Client: A tryptophan sits on one helix of this site, in a nucleotidyltransferase from Rhodobacterales. The target sequence is: MSKTPPIGSIVPLVGAAPELSYPGLSPQLLARVKQLWSAAGLDFDSTWRGGLRSLPGFRAVPRVEASASSTDVDLIFLFDQCVIWVRAFHEATNAGKARESSGLSPAQWHGLAAISARLTEQLAALRLLALTDLPMPAMQIARSITEDVDMALVLLIRPKLAQRFAECRTVDEASDFWRRHIAGGRAFRSISERLYSVGIDHSADTAYAKWRKSVLTTLGAAVHSNALKTSVSTRQQGDVLLNGDSLHFAAFRIHELCAFAQLIEPDLIDVLQGAYRSDSTAEATARTLGALAGPLSGILVNQIASLSAPPAASQQAAKPH

My starting minibinder, 63 residues long, is: SEIQEIIERIRAMKDSEYALRLFFYLMMLLINAKFLGITPEEAEEIKELADEVWESYQRRRRR

Predicted structure:
Amino acid sequence: MSKTPPIGSIVPLVGAAPELSYPGLSPQLLARVKQLWSAAGLDFDSTWRGGLRSLPGFRAVPRVEASASSTDVDLIFLFDQCVIWVRAFHEATNAGKARESSGLSPAQWHGLAAISARLTEQLAALRLLALTDLPMPAMQIARSITEDVDMALVLLIRPKLAQRFAECRTVDEASDFWRRHIAGGRAFRSISERLYSVGIDHSADTAYAKWRKSVLTTLGAAVHSNALKTSVSTRQQGDVLLNGDSLHFAAFRIHELCAFAQLIEPDLIDVLQGAYRSDSTAEATARTLGALAGPLSGILVNQIASLSAPPAASQQAAKPH
Amino acid sequence: SEIQEIIERIRAMKDSEYALRLFFYLMMLLINAKFLGITPEEAEEIKELADEVWESYQRRRRR
Repeated sequence: MSKTPPIGSIVPLVGAAPELSYPGLSPQLLARVKQLWSAAGLDFDSTWRGGLRSLPGFRAVPRVEASASSTDVDLIFLFDQCVIWVRAFHEATNAGKARESSGLSPAQWHGLAAISARLTEQLAALRLLALTDLPMPAMQIARSITEDVDMALVLLIRPKLAQRFAECRTVDEASDFWRRHIAGGRAFRSISERLYSVGIDHSADTAYAKWRKSVLTTLGAAVHSNALKTSVSTRQQGDVLLNGDSLHFAAFRIHELCAFAQLIEPDLIDVLQGAYRSDSTAEATARTLGALAGPLSGILVNQIASLSAPPAASQQAAKPH
Repeated sequence: SEIQEIIERIRAMKDSEYALRLFFYLMMLLINAKFLGITPEEAEEIKELADEVWESYQRRRRR
């Protein structure tokens, strides 16, 4: 199946080095990320282009314009790697659905493929809006991304609920499903309970739960019409979230999906790779983005350490202890 | 250790203009703690620092 975009020849900077696509990108960050990709056996340039080239938002903003600082460029670069991972995850779940792979129920394959397809479009839209200075709509998309991440995790936890999700045939049925099983903190309760069973406490009184509630309240204010000073487009008014903040929040949510999914289902990577262990496994792995979901998830995790000493942020701290 | 160096660098910068980014970075460390070999003691320290950074961010956004 072709990865070319349906709206013609929208191709990200084909053949362009990351330095050309991300002016001001930290050389240390780029070197570290390339090292991680190489250690995973991946061709950085071809995989990068393959992951992003079909997205309309990437074509519309082919270069990341320096808006404030080099740290913004670094984080946008890392956000784009989250997009590549989500695309890999979508292709893997779609392959598992199509091949009727084991490890997940048919409804789980279907639901995860559907949600990851939505996430792919939402991330592309978010990128376009954030990078063209439209922060209010960007925050609305970031809220939607949060809900889709929660849904994906719930579908992974609950095969019977995934079956009900797959049986929804109308908008009314989908809305009723959401209200009965997802809304009102139900999704997060399911997620936190499963994580607790594997040793991760994100219950309501934890720091994680408190900040999650605070951020979601802020995003809710951006979605609902009101007269409050909640505009994220003006920095002089001290708005809670700025343009770049929606990208940081969305990147965090994709990391959350990647990390929590693996904690919920320890065999997840093997299950996803199972869709590609057929007769042409070696060639499929080398050429299909979906076959790289496992290696890319490891890169996502390990690149966190690459942010440990961003040069611009470290230099502002002045003194070592 | 590498995690302790990260924690100390972020602590020194908690009142910076990058507070929100530091907050999300700390949260990314926490959600990946098992995969990064972060100890329970380090995780608690990261949680405390994330609270401080979040409060600093909230104070700055009111200016």

How do they meet?

Consultant: That tryptophan is the target's W211. The binder's second helix lies against it and against the target's Y208, H248 and F252, with the first and third helices adding contacts. Every structure, gain and loss here is a computed estimate, not a measurement.

Client: Each round is compared with the working design, the best so far. Is the binder variant F35→Y + Q58→K predicted to be an improvement?

Consultant: No, a large step backward. The binder's F35 rests on the target's A259, Q262 and L263, while its Q58 has no steady partner. A hydroxyl may suit that largely nonpolar patch poorly, but the variant cannot be placed reliably, and neither swap is tested alone.

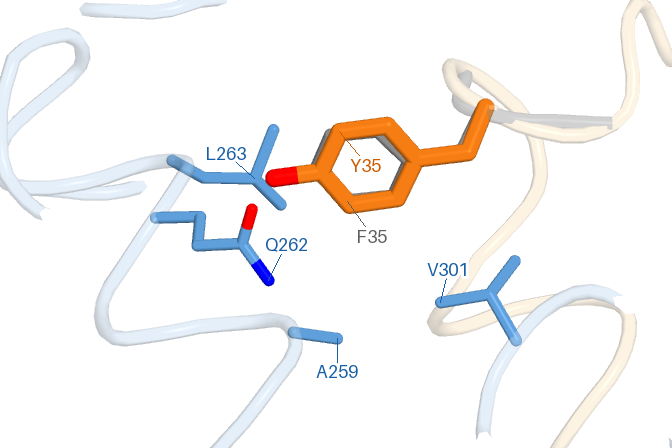
F35→Y, overlaid on the earlier pose, with the old side chain gray, the new one orange and target residues A259, Q262, L263 and V301 blue. Each close-up shows one of several predicted models, with close polar atoms joined by dashes; the text goes by what most predictions agree on, which may be fewer bonds.

Client: Would N32→I bind better or worse?

Consultant: Far worse, by prediction. The binder's N32, on helix 2, lies against the target's V301 and I304. Isoleucine looks natural beside those greasy neighbours, yet no dependable pose emerges, so the small polar amide may matter.

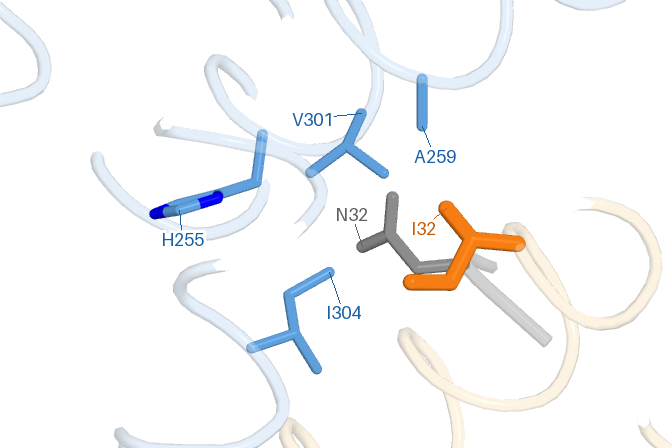
N32→I beside the target's H255, A259, V301 and I304.

Client: Is R21→H + I31→K + Y57→M an improvement or a regression?

Consultant: A large predicted regression. The binder's R21 forms a salt bridge with the target's D72, and its I31 nestles among the target's Y208, F252 and F260. Its Y57 only grazes the surface. Losing the bridge or burying a charge could each hurt, though the new contacts are uncertain.

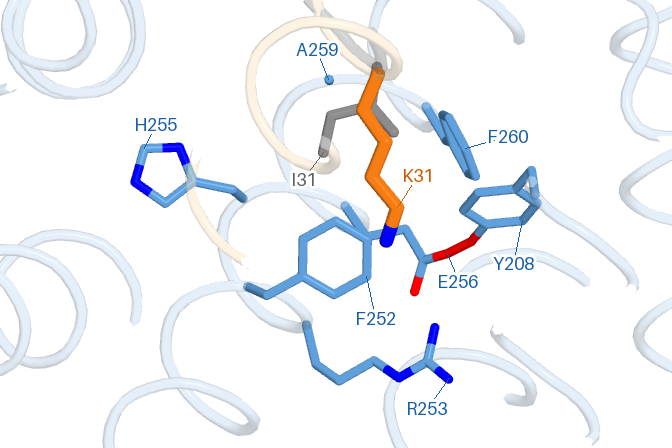
I31→K, overlaid on the earlier pose, among the target's Y208, F252, E256 and F260.

Client: I only have budget for improvements. Does M27→L qualify?

Consultant: It doesn't; predicted binding goes down. The binder's M27 fits against the target's aromatic Y208, W211 and F252. Flexible methionine may follow those rings better than branched leucine, whose placement is unresolved.

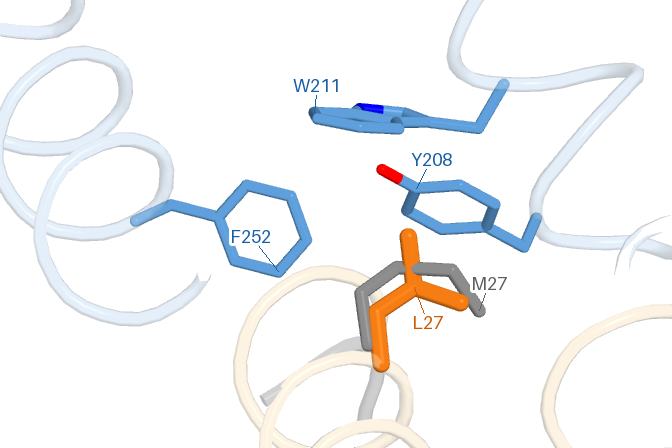
M27→L beside the target's Y208, W211 and F252.

Client: With Y18→T + M27→F + W54→L, would binding suffer?

Consultant: Yes, it is predicted to suffer badly. The swaps remove the binder's loop ring from the target's T71 and Q316, take its helix 3 indole off the target's S214 and V215, and put a rigid ring at position 27. With no trustworthy pose, the blame cannot be divided.

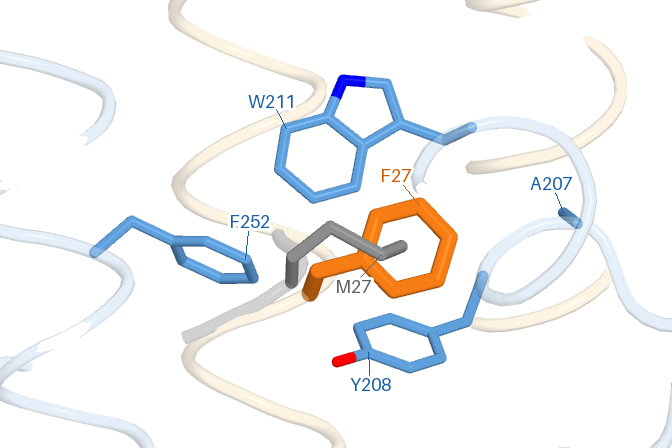
M27→F near the target's A207, Y208, W211 and F252.

Client: Is W54→S expected to keep, gain or lose binding?

Consultant: Likely to lose it. The new arrangement is unclear, but serine offers little to cover the target's S214 and V215, suggesting that tryptophan's broad face is useful there.

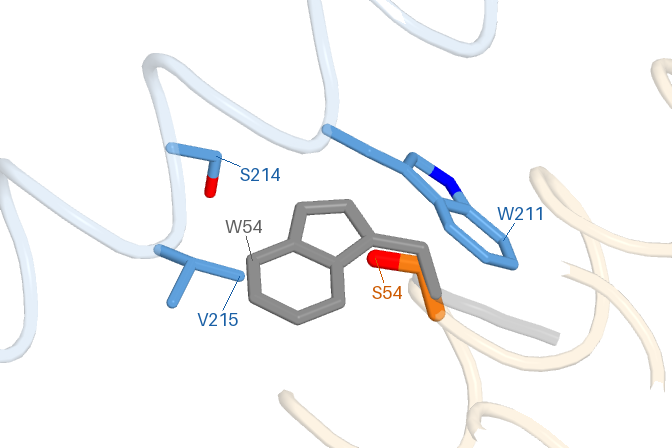
W54→S beside the target's W211, S214 and V215.

Client: Is E8→D + Y18→F + F23→I predicted to improve on the working design?

Consultant: No, it is a long step back, with no settled pose. The binder's E8 has no lasting contact, its Y18 loses a hydroxyl, and its F23 gives up a ring lying against the target's W211. That lost aromatic pairing is one plausible cause.

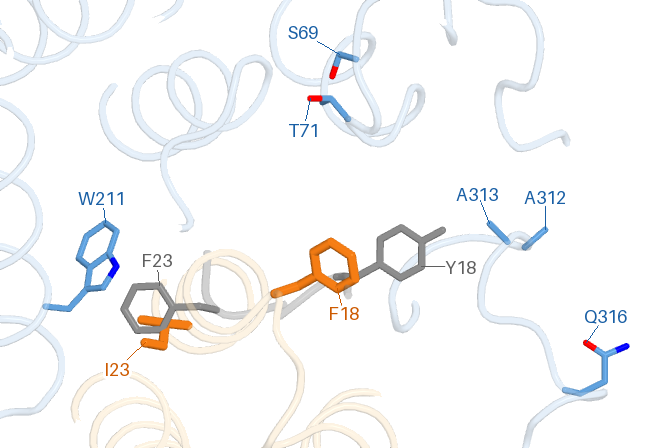
Y18→F + F23→I with the target's S69, T71, W211 and Q316.

Client: Would M28→F + R61→H bind better or worse?

Consultant: Worse, as modelled. The binder's M28 sits among the target's A251, F252, H255 and I304, whereas its R61 only brushes the target's G238 and V240. A stiff ring might crowd the methionine's niche, but there is no reliable structure to show it.

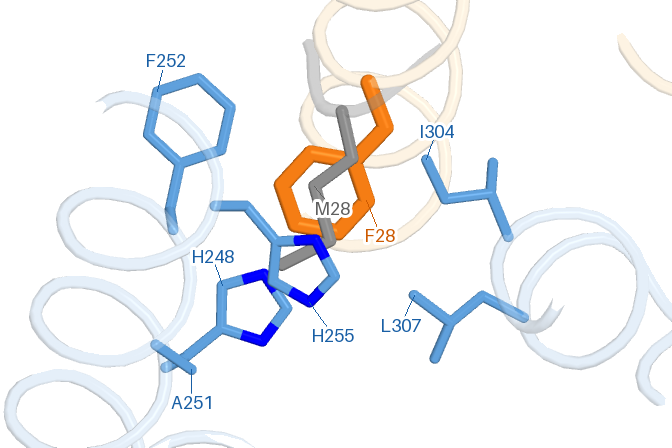
M28→F among the target's A251, F252, H255 and I304.

Client: Is I31→T + F35→M + Q58→N a gain or a regression?

Consultant: A steep computed regression. Threonine brings a hydroxyl to a position facing the target's aromatic rings, and methionine replaces the ring on the target's A259 and L263. Either could weaken nonpolar packing, though where this variant sits is uncertain.

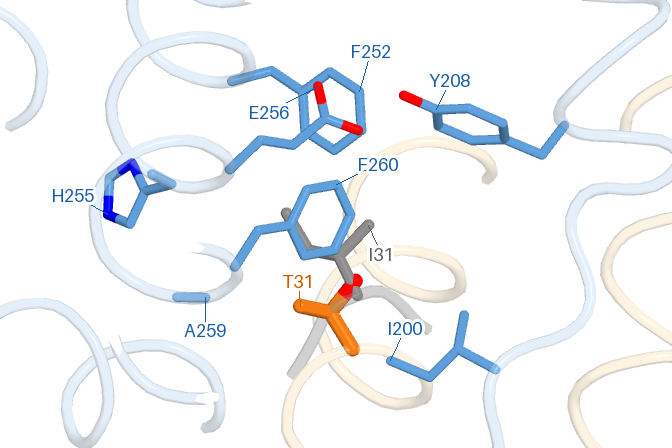
I31→T among the target's Y208, F252, H255 and F260.

Client: Does I31→F earn a place in my budget?

Consultant: It doesn't; predicted binding falls sharply. The target's Y208, F252, H255, E256 and F260 surround the binder's I31. Phenylalanine keeps the nonpolar character but finds no convincing fit, which suggests limited room.

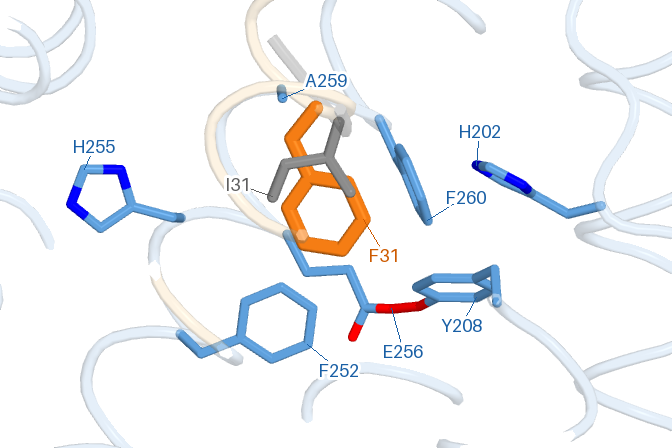
I31→F, overlaid on the earlier pose, among the target's Y208, F252, H255 and F260.

Client: Would A12→L + F24→Y + F35→I hurt binding?

Consultant: Yes, severely, in the prediction. The binder's F24 lies against the target's H248, F249 and F252, where a hydroxyl may be unwelcome. The binder also loses its F35 ring, while its A12 hardly reaches the target. The new contacts are too uncertain to single out a cause.

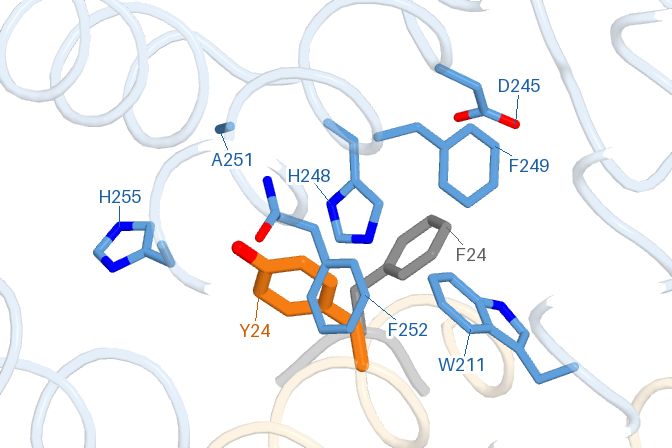
F24→Y beside the target's H248, F249 and F252.

Client: Should I expect I31→V + Y57→F + Q58→L to keep, gain or lose binding?

Consultant: Expect a large gain; this replaces the start as the working design. The binder's V31 keeps isoleucine's neighbours with less bulk, while its F57 and L58 merely skim the target's T218. The pose shifts: the binder's R21 gains a salt bridge to the target's D245, its F23 meets the target's V215, and its D51 hydrogen-bonds to the target's W211. Valine may let the helix settle differently, but the credit belongs to the swaps together.

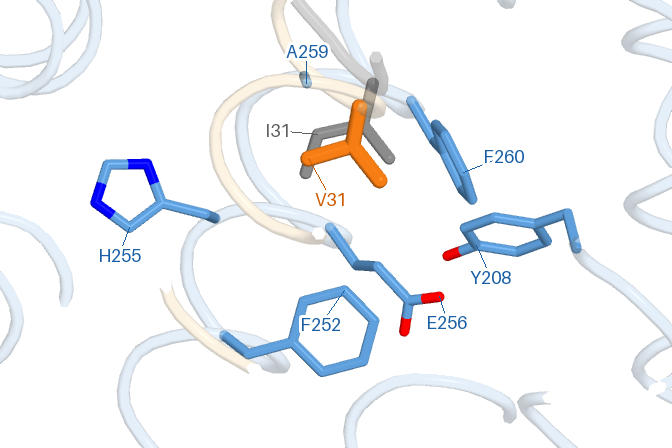
I31→V among the target's Y208, F252, H255, E256 and F260.

Client: Is R61→L predicted to improve on that?

Consultant: Yes, an improvement, and it carries forward. The binder's R61, near the end of helix 3, only grazes the target around D239 and V240. Leucine rests against the target's Q237, and the binder's F57 now lies on the target's V240. A shorter, uncharged side chain probably lets this end sit more snugly.

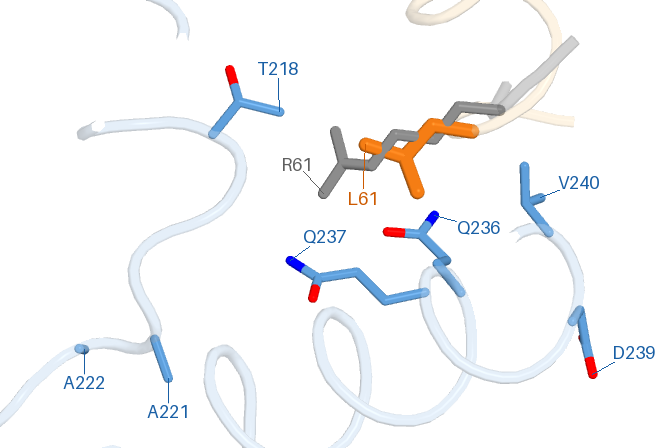
R61→L near the target's T218, Q237, D239 and V240.

Client: Would R21→F + V31→I bind better or worse?

Consultant: Far worse, as computed. The binder's F21 still touches the target's L75 and H248 but cannot form arginine's salt bridges to D72 and D245. The restored isoleucine keeps valine's neighbours and adds the target's A259, while the binder's N32 loses a hydrogen bond to the target's H255. Lost charge pairing and added bulk may both contribute.

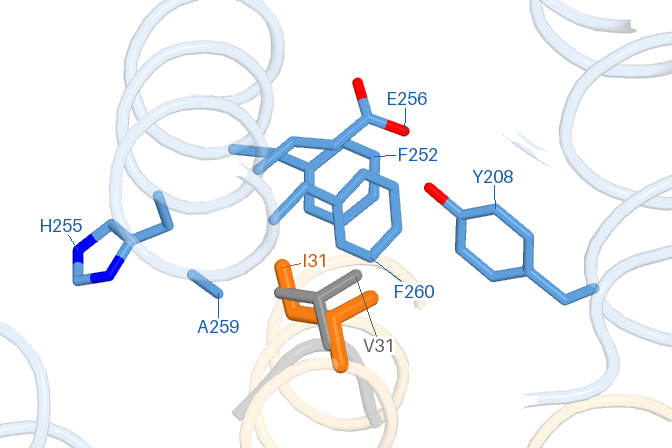
V31→I among the target's Y208, F252, H255, A259 and F260.

Client: Is Y25→H + K34→R an improvement or a regression?

Consultant: A predicted improvement, and both swaps join the working design. The binder's Y25 hydrogen-bonds to the backbone of the target's L307; histidine bonds to the target's H248 instead. The binder's K34 scarcely reaches the target's L263, whereas arginine lies along I200 and L263 and hydrogen-bonds to the V198 backbone. The binder's E2 also gains a salt bridge with the target's R32, although its V31 leaves the target's F252. Either swap could be responsible.

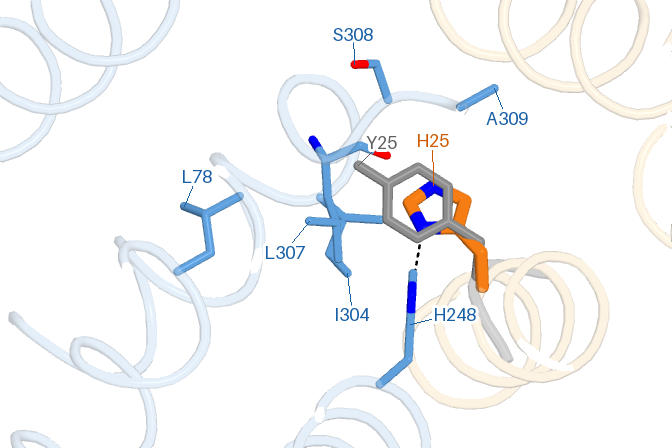
Y25→H beside the target's H248, I304, L307 and S308.

Client: Does Y18→V qualify for my budget?

Consultant: It doesn't; modelled binding drops steeply. In the working design, the binder's Y18 reaches from its loop to the target's L242 and P310. Valine holds no steady contact, the pose shifts, and the binder's H25 loses its hydrogen bond to the target's H248. The tyrosine seems to brace the wider interface.

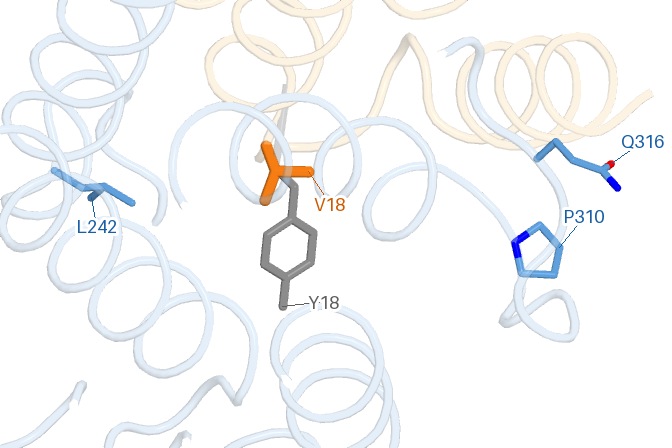
Y18→V near the target's L242, P310 and Q316.

Client: If F24→W were made, would binding suffer?

Consultant: Yes, it is predicted to suffer greatly. Tryptophan keeps phenylalanine's partners and adds the target's W211 and L219. However, the binder's H25 loses its hydrogen bond, its L30 leaves the target's W211, and its V31 trades the target's H255 for F252. The larger ring appears to gain contact at its neighbours' expense.

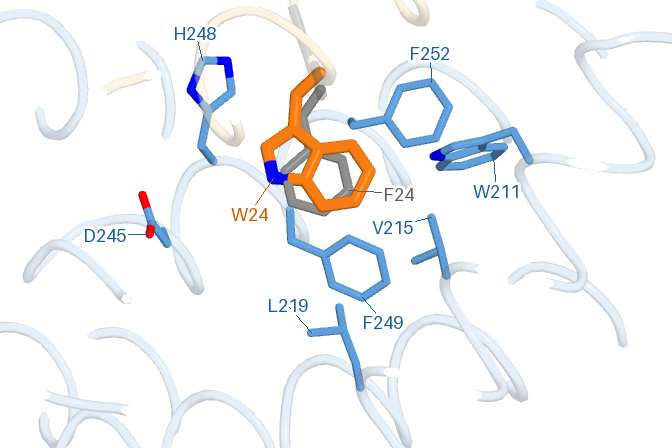
F24→W among the target's W211, V215, L219, H248, F249 and F252.

Client: Which design comes out best?

Consultant: The one carrying Y25→H + I31→V + K34→R + Y57→F + Q58→L + R61→L. It is predicted to bind far better than the start, with a confidently modelled interface. Its sequence is: SEIQEIIERIRAMKDSEYALRLFFHLMMLLVNARFLGITPEEAEEIKELADEVWESFLRRLRR

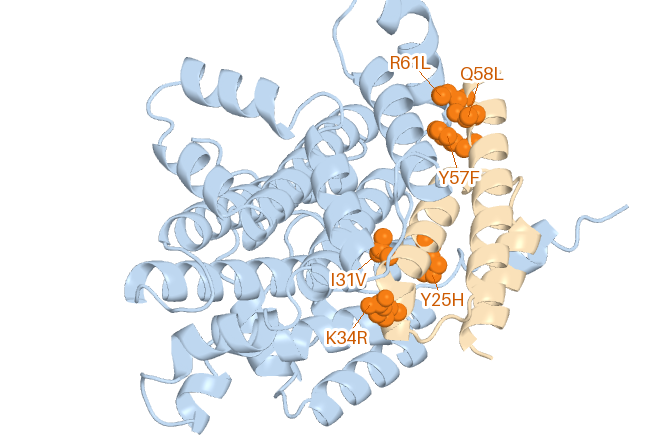
The final complex, with the target pale blue, the binder pale orange and side chains that differ from the start as orange spheres.

Client: So what does this target want from a binder?

Consultant: The predictions favor a carefully sized nonpolar face on helix 2: F23 and F24, flexible M27 and M28, and compact V31 against the target's aromatic residues, with F35 on the target's L263. Around that face they favor polar partners: the binder's R21 for the target's D72, H25 for its H248, N32 for its H255, and R34 for its V198 backbone. The binder's large Y18 and W54 rings support the flanks, and leucine suits position 61.

They disfavor bigger rings at binder positions 24 and 31, leucine at 27, isoleucine at 32, and small side chains at 18 or 54. Polar residues at 31 and the loss of R21 or F35 also look risky, though that evidence, like the case for F23, H25, M28, V31 and R34, comes only from combined swaps.